The target is a SufE family protein from Bacteroidales.

Target sequence: MSLIDEREAEIIEEFSFSDDWLDIYQLIIDKGNDGAGIDARYKDDSHLIEGCQSKVWVNAEMVDGKVYYQGESNTEIVNGIVSILVYILSGNEPQDILDAKLTFIDKIGLQEHLTPTRSNGMLAMIKQMRLYAMAFAAQQQK

Starting minibinder: QSLLEFLLEMGGDSPEFEQVAEALLNNNLTAKELEQLRSEVKKSKDMSKEDKSLLLQLIKINIPIAKREEAAQQ

Predicted complex (target, then binder):
């Protein structure tokens, strides 16, 4: 069972406390507030991702063959979403990140309850994080 | 699943898209070569806006990686 699978299961269990989307929405916001955010030096146009209506900054570094993300948004719900993604994906080999199914998205209700604009923004965040992993995996193969 | 297969699933099927994708994934491009490739992708007539956007994002990610490697080699 990979670290990604373990962290997804932890998130899914933690979010199982309620069937009320308002409670789930608030927990997402709390995850953002408890997150480390992104170092201010990366809060520039080059780290803004495309396809999000909110401002979302993402950076990634590879240390000892594992990818570590930082992410932050100027809106509370999107900041929560990127913080959860950072938690699940950081500390993993690039190929494991690329292979991840991210089943938590459906299981905690994000796909059902997010507006189309926010859902597209979440997919853009995942796309960007996968592009980082792809670049690092390619680097390792050279 | 190969890196090229992941990228082709995210993007398009044009020969130019695949050629650029393969260069990014398989070649050791310098930061200067990546900047030149970015310009060529922006000017392309043979790719959709969506395919260009995907490649431009990947190029943008690769430039600081290439700069770090070049600095480490002196």
């Amino acid at each position: 069972m990979s670290l990604i699978d373990e962290r997804e299961a932890e998130i899914i269990e933690e979010f199982s406390f309620s069937d009320d989307w308002l409670d789930i929405y608030q927990l997402i916001i709390d995850k953002g507030n408890d997150g480390a955010g992104i170092d201010a030096r990366y809060k520039d146009d080059s780290h803004l991702i495309e396809g999000c209506q909110s401002k979302v900054w993402v950076n990634a570094e590879m240390v000892d063959g594992k990818v570590y993300y930082q992410g932050e948004s100027n809106t509370e719900i999107v900041n929560g979403i990127v913080s959860i993604l950072v938690y699940i994906l950081s500390g993993n080999e690039p190929q494991d990140i690329l292979d991840a199914k991210l089943t938590f998205i459906d299981k905690i209700g994000l796909q059902e309850h997010l507006t189309p604009t926010r859902s597209n923004g979440m997919l853009a965040m995942i796309k960007q994080m996968r592009l980082y992993a792809m670049a690092f995996a390619a680097q390792q193969q050279k | 699943q190969s890196l090229l297969e992941f990228l082709l699933e995210m993007g398009g099927d044009s020969p130019e898209f695949e050629q650029v994708a393969e260069a990014l994934l398989n070649n050791n491009l310098t930061a200067k070569e990546l900047e030149q490739l970015r310009s060529e992708v922006k000017k392309s007539k043979d790719m959709s806006k969506e395919d260009k956007s995907l490649l431009l994002q990947l190029i943008k990610i690769n430039i600081p990686i290439a700069k770090r490697e070049e600095a480490a080699q002196q």

All structures and binding effects here are model predictions, and experiments might show otherwise.

## Candidate 1

Is F6->I + L54->F tolerated without loss of predicted affinity?

Result: No, predicted affinity falls. In binder helix 1, I6 keeps phenylalanine's contact with target L98 and adds M134. In helix 4, F54 stays on target L131 and reaches K127, which binder M10 lets go. These contacts do not explain the loss.

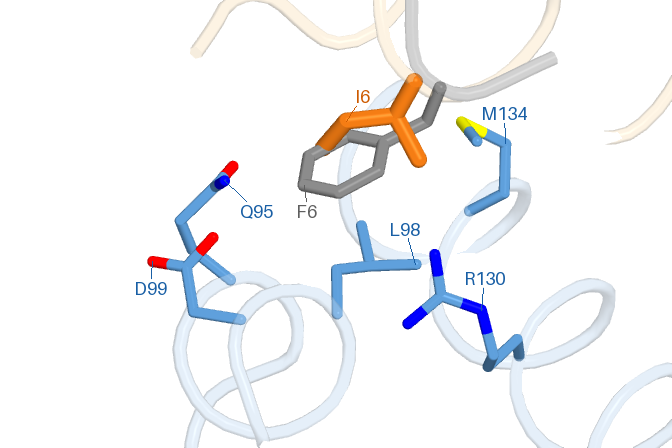
F6->I near target L98 and M134, with the old side chain gray, the new one orange and target residues blue. Only one of the repeated predictions is pictured each time, with dashes for its possible hydrogen bonds; some don't hold up in repeat predictions, and the text doesn't count them.

## Candidate 2

Could N62->G + I65->T give the binder a tighter modelled hold?

Result: No, the modelled hold is much looser. Position 62 stops grazing target A135, and position 65 keeps target Q139 but loses F136. Threonine offers that ring less nonpolar surface, and glycine may destabilize helix 4.

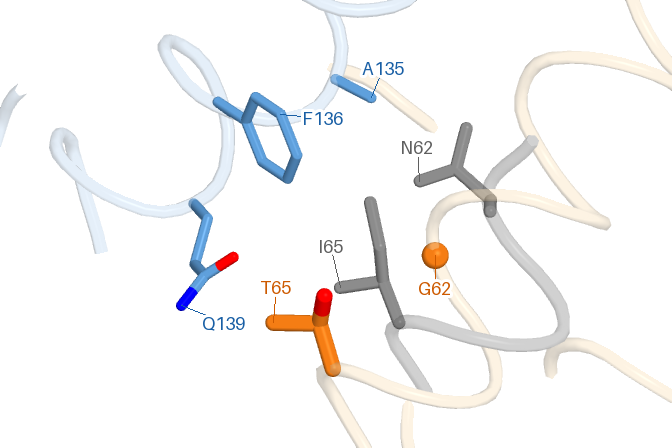
N62->G + I65->T beside target A135, F136 and Q139.

## Candidate 3

Would the binder be expected to bind better or worse after F6->A + L25->M + I61->Q?

Result: Far worse, by prediction, with no reliable placement on the target. The original residues cover target L98, M134 and the L131/Y132 pair, respectively, so weakened hydrophobic packing is a plausible cause.

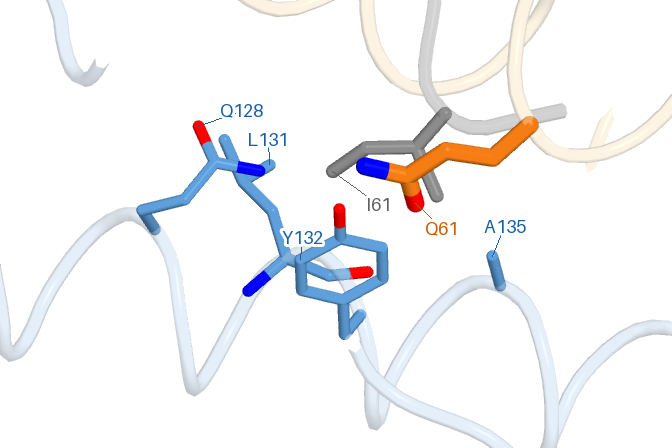
I61->Q beside target L131 and Y132.

## Candidate 4

Does computed affinity withstand L3->H + F6->M?

Result: No, computed affinity drops sharply. Binder L3 lies against target M134, A137, A138 and Q141. Of these, histidine keeps only A137, while adding L98 and a hydrogen bond to Q95. Binder M6 stays on target L98, but binder L25 leaves target M134. The new bond probably cannot repay the lost packing.

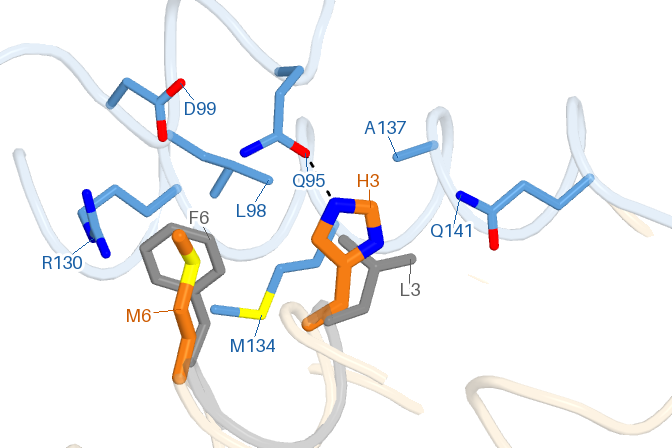
L3->H + F6->M near target Q95, L98 and A137.

## Candidate 5

Could F6->N + I61->N tighten the predicted hold?

Result: No, it is predicted to loosen greatly, and the bound arrangement is uncertain. Small, polar asparagines likely make poor partners for target L98, L131 and Y132, which the original hydrophobic side chains cover.

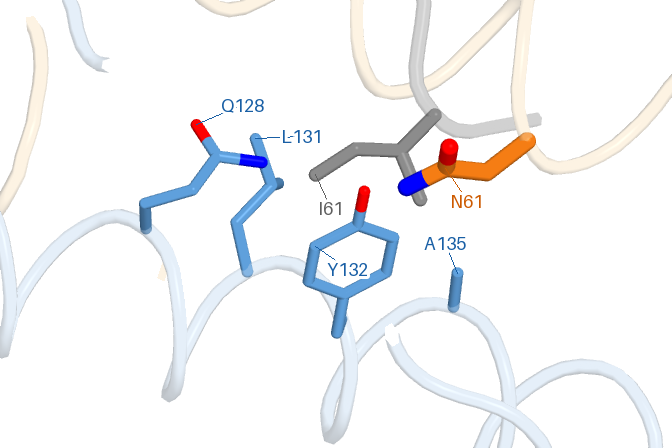
I61->N near target L131 and Y132.

## Candidate 6

Is modelled binding better or worse after L3->I + N27->W + I61->W?

Result: Much worse in the model, which finds no convincing complex. Tryptophan may crowd target L131 and Y132, where I61 fits. However, binder L3's packing and the N27 loop's backbone hydrogen bond to target K142 could also suffer.

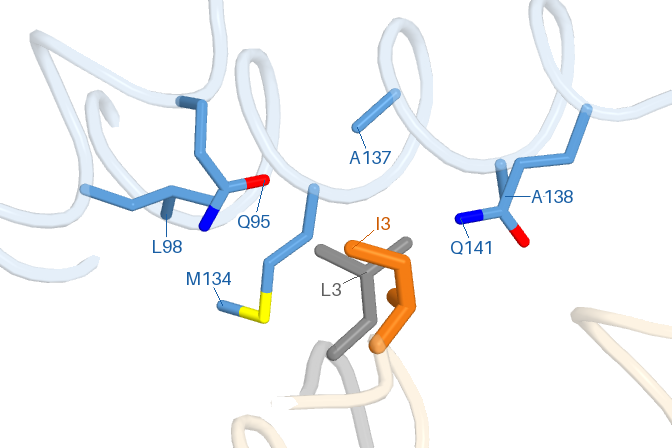
L3->I near target M134, A137 and A138.

## Candidate 7

Is F6->L + M10->Y + N28->D tolerated without loss of predicted affinity?

Result: Yes, with predicted affinity about unchanged, so the start remains the working design. L6 still meets target L98. Y10 keeps target K127, trades L131 for M134 and hydrogen-bonds to R130, while D28 adds a salt bridge to target K142. Perhaps offsetting this, binder N27 loses its bond to that lysine, and binder L3 and L25 leave target M134.

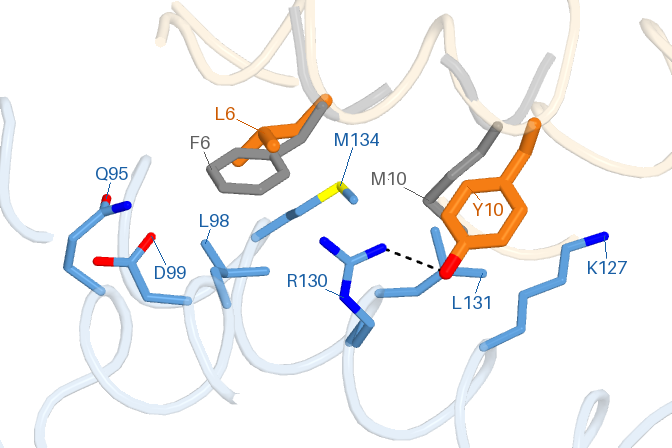
F6->L + M10->Y near target L98, K127 and R130.

## Candidate 8

Could I61->V + E69->A + Q73->A give a tighter computed hold?

Result: No, the computed hold is far looser. V61 retains target L131 and Y132 and adds Q128, while position 73 makes no lasting contact either way. A69 gives up glutamate's hydrogen bond and packing with target Q139, a likely cost, though not tested alone.

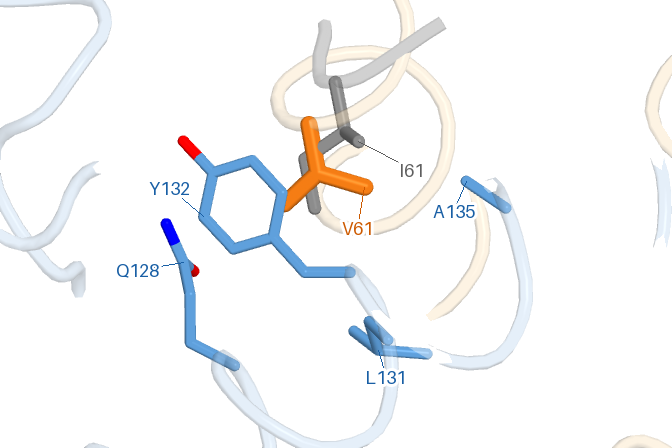
I61->V beside target Q128, L131 and Y132.

## Candidate 9

Should we expect better or worse binding after L3->Y + L25->P + K60->M?

Result: Far worse is predicted, without a dependable binding position. Proline may disrupt helix 2 where L25 meets target M134. Methionine cannot reproduce K60's hydrogen bond to the backbone of target S46, and tyrosine may fit L3's site poorly.

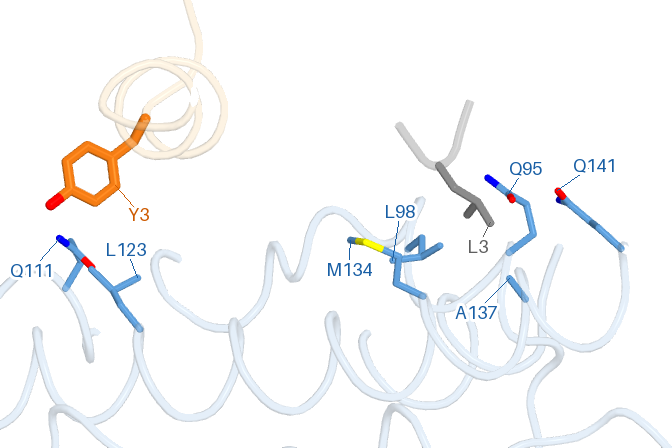
L3->Y overlaid on the working design's pose, near target L98, M134 and A137.

## Candidate 10

Can the binder take L7->M + I61->M + I65->K and keep its predicted affinity?

Result: No, predicted affinity falls steeply, and the docking is uncertain. Lysine brings charge to where I65 meets target F136. Flexible methionines may also fit less snugly than L7 on target M134 and I61 on target L131 and Y132.

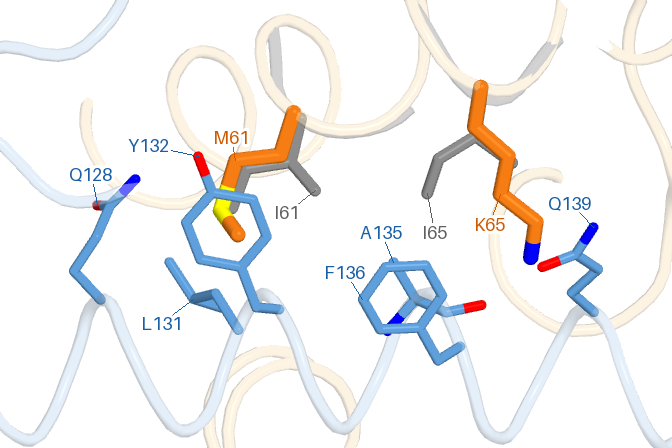
I61->M + I65->K overlaid on the working design's pose, beside target Y132 and F136.

## Candidate 11

Could F6->Q + M10->Y + R68->Q tighten the modelled hold?

Result: Yes, the modelled hold tightens, and this becomes the working design. Y10 again rests on target K127 and M134 and hydrogen-bonds to R130, offering a hydroxyl that methionine lacks. Q6 only brushes target L98 and its surroundings, and neither residue at 68 makes steady contact.

Candidate 7 also carries Y10 without a gain, so the accompanying substitutions seem to matter. Here, binder N27 keeps its bond to target K142.

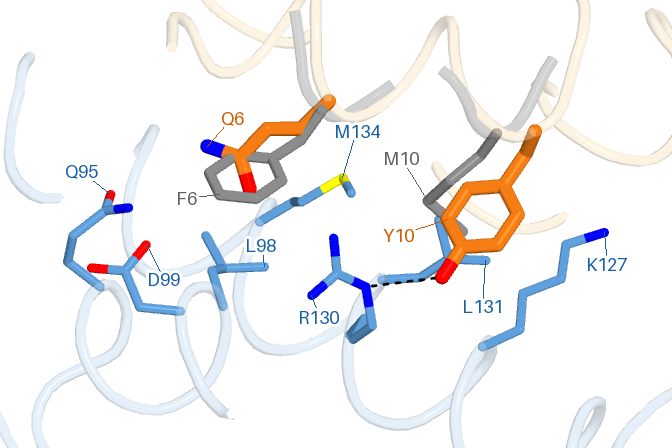
F6->Q + M10->Y near target L98, R130 and M134.

## Candidate 12

Would predicted binding be better or worse after L3->R + L25->M + N62->D?

Result: Much worse, by prediction, with no trustworthy bound structure. Charges arrive where L3 covers target A137 and A138 and where N62 skims target A135, and these nonpolar surfaces probably accommodate them poorly. Methionine's effect at the lightly engaged position 25 is unclear.

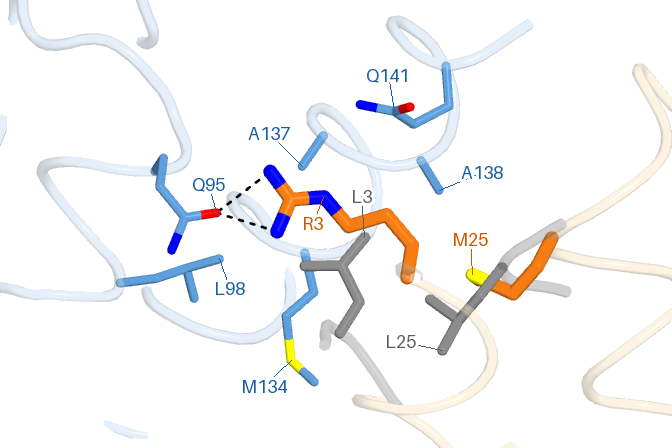
L3->R + L25->M near target M134, A137 and A138.

## Candidate 13

Is Q6->P + L7->E + E69->D tolerated without loss of computed affinity?

Result: No, the computed loss is large, and the binder's placement is unresolved. Proline may distort helix 1, glutamate puts charge at L7's contact with target M134, and the shorter D69 may not reach target Q139.

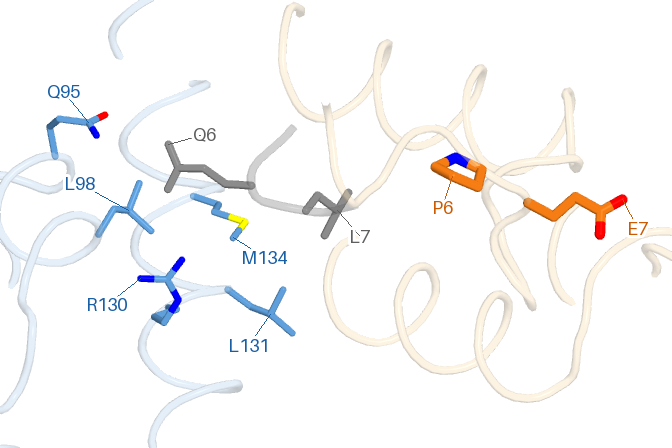
Q6->P + L7->E overlaid on the working design's pose, near target L98 and M134.

## Candidate 14

Could I61->V + P64->I give a tighter predicted hold?

Result: Yes, a tighter hold is predicted, and both substitutions join the working design. V61 preserves packing on target L131 and Y132. Where proline makes no steady contact, I64 meets the rings of target H47 and Y132.

Binder I65 now also reaches target Y132, and binder Q68 hydrogen-bonds to target N59 and the backbone of A60. Removing proline may let helix 4 settle differently, although binder L54 and Q57 lose target L131.

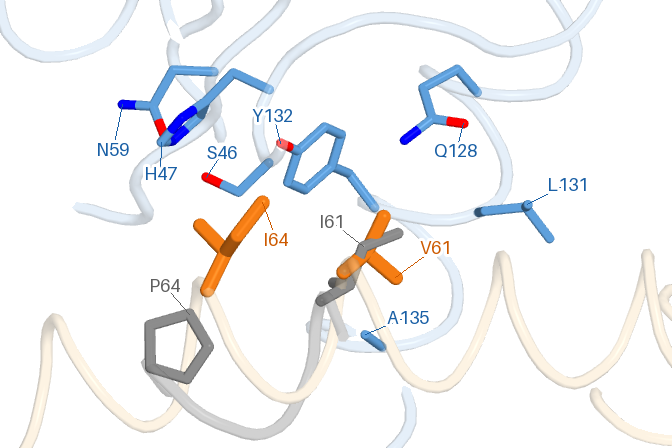
I61->V + P64->I beside target H47, L131 and Y132.

## Candidate 15

Is binding expected to be better or worse after L3->D + L24->Q + E69->N?

Result: It is expected to be far worse. D3 abandons target A137 and A138, Q24 loses a faint contact with target K142, and N69 no longer hydrogen-bonds to target Q139. Aspartate seems too polar for the alanine patch, and asparagine may be too short.

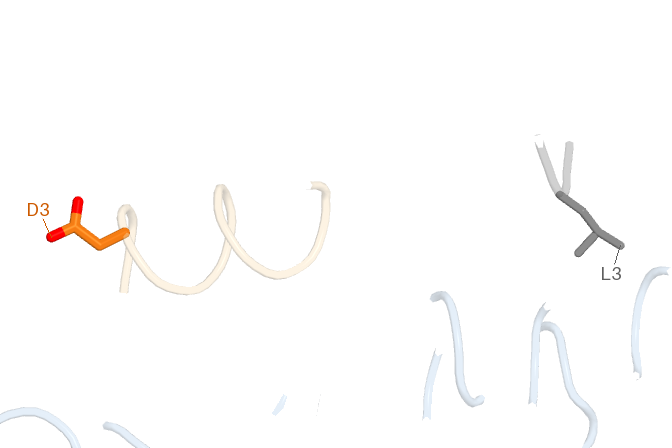
L3->D, with the earlier binder overlaid on the new pose.

## Candidate 16

Does modelled affinity withstand L24->A + N27->R + L58->Q?

Result: No, modelled affinity declines. Q58 turns a marginal contact with target L131 into packing and a hydrogen bond to its backbone. But positions 24 and 27 release target K142, and binder E69 loses its bond to target Q139, which may outweigh that gain.

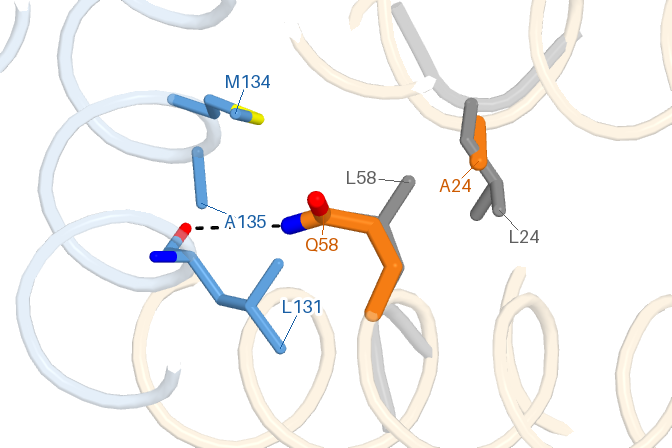
L24->A + L58->Q with target L131, M134 and A135.

## Candidate 17

Could L24->D + K60->I + E69->Y tighten the computed hold?

Result: No, the computed hold is much looser. I60 still touches target S46 but lacks lysine's amino group for bonding to the backbone of D45, S46 and L48. Y69 loses target Q139, and D24 no longer grazes target K142. Binder L3 and L7 also lose packing, suggesting a wider shift.

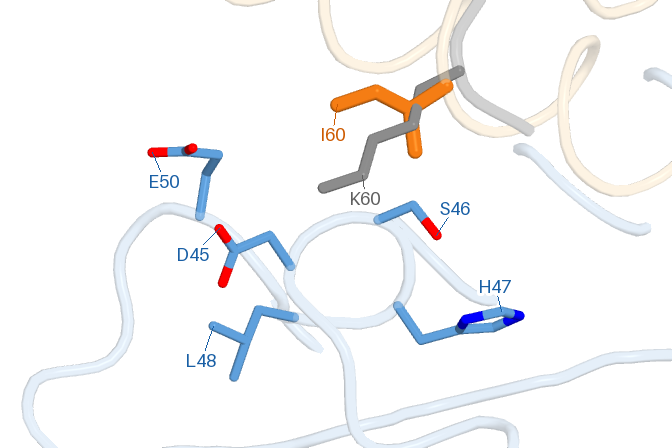
K60->I beside target D45, S46 and L48.

## Candidate 18

Would the binder be predicted to bind better or worse after Y10->Q + L25->I + L58->F?

Result: Better, by prediction, and all three enter the working design. Two lightly engaged leucines give way to I25, against target M134 and A138, and F58, across target L131, M134 and A135. This fuller hydrophobic cover plausibly outweighs Q10's loss of tyrosine's packing and its bond to target R130.

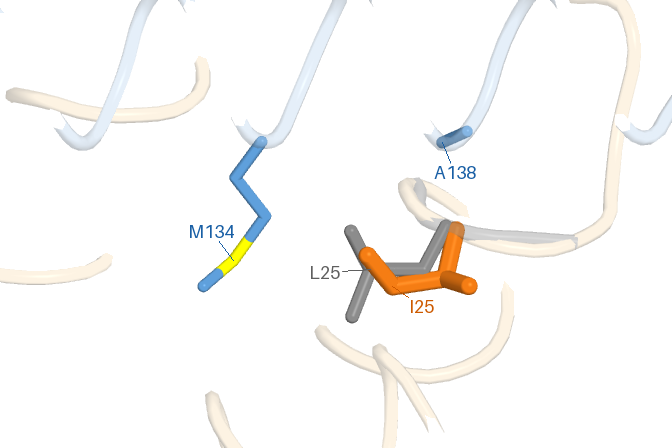
L25->I beside target M134 and A138.

## What does this target want?

Candidate 18 is the best design overall, predicted to bind far better than the start. It carries F6->Q + M10->Q + L25->I + L58->F + I61->V + P64->I + R68->Q.

Final sequence: QSLLEQLLEQGGDSPEFEQVAEALINNNLTAKELEQLRSEVKKSKDMSKEDKSLLLQFIKVNIIIAKQEEAAQQ

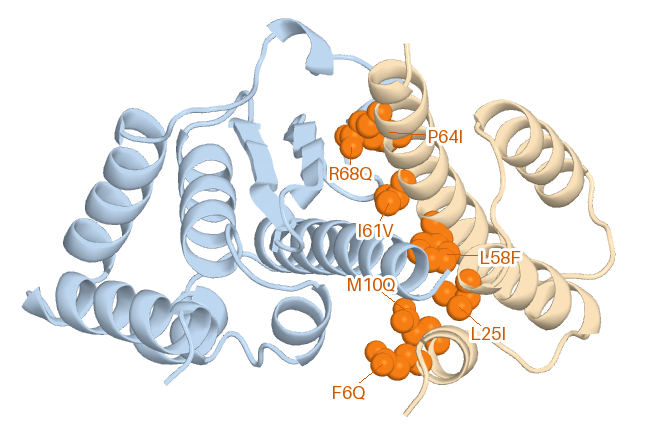
The final complex, with the target pale blue, the binder pale orange and side chains that differ from the start as orange spheres.

The predictions favor hydrophobic cover along the target helix from L131 to A138. The binder supplies it with leucines at 3 and 7, an aromatic ring at 58, and branched aliphatic side chains at 25, 61, 64 and 65. Binder positions 6 and 10 can accept glutamine.

Around that core, they favor polar groups with enough reach: binder K60 for the backbone of target L48 and the charge of E50, binder Q68 for target N59 and A60, and binder E69 for target Q139. The binder's backbone at 24 and 27 holds target K142.

Because substitutions always come in groups, individual blame remains an inference. Still, the predictions argue against charge at binder positions 3, 7 or 65, polar or bulky residues at 61, proline within the contacting helices, and giving up the hydrogen bonds of K60 and E69.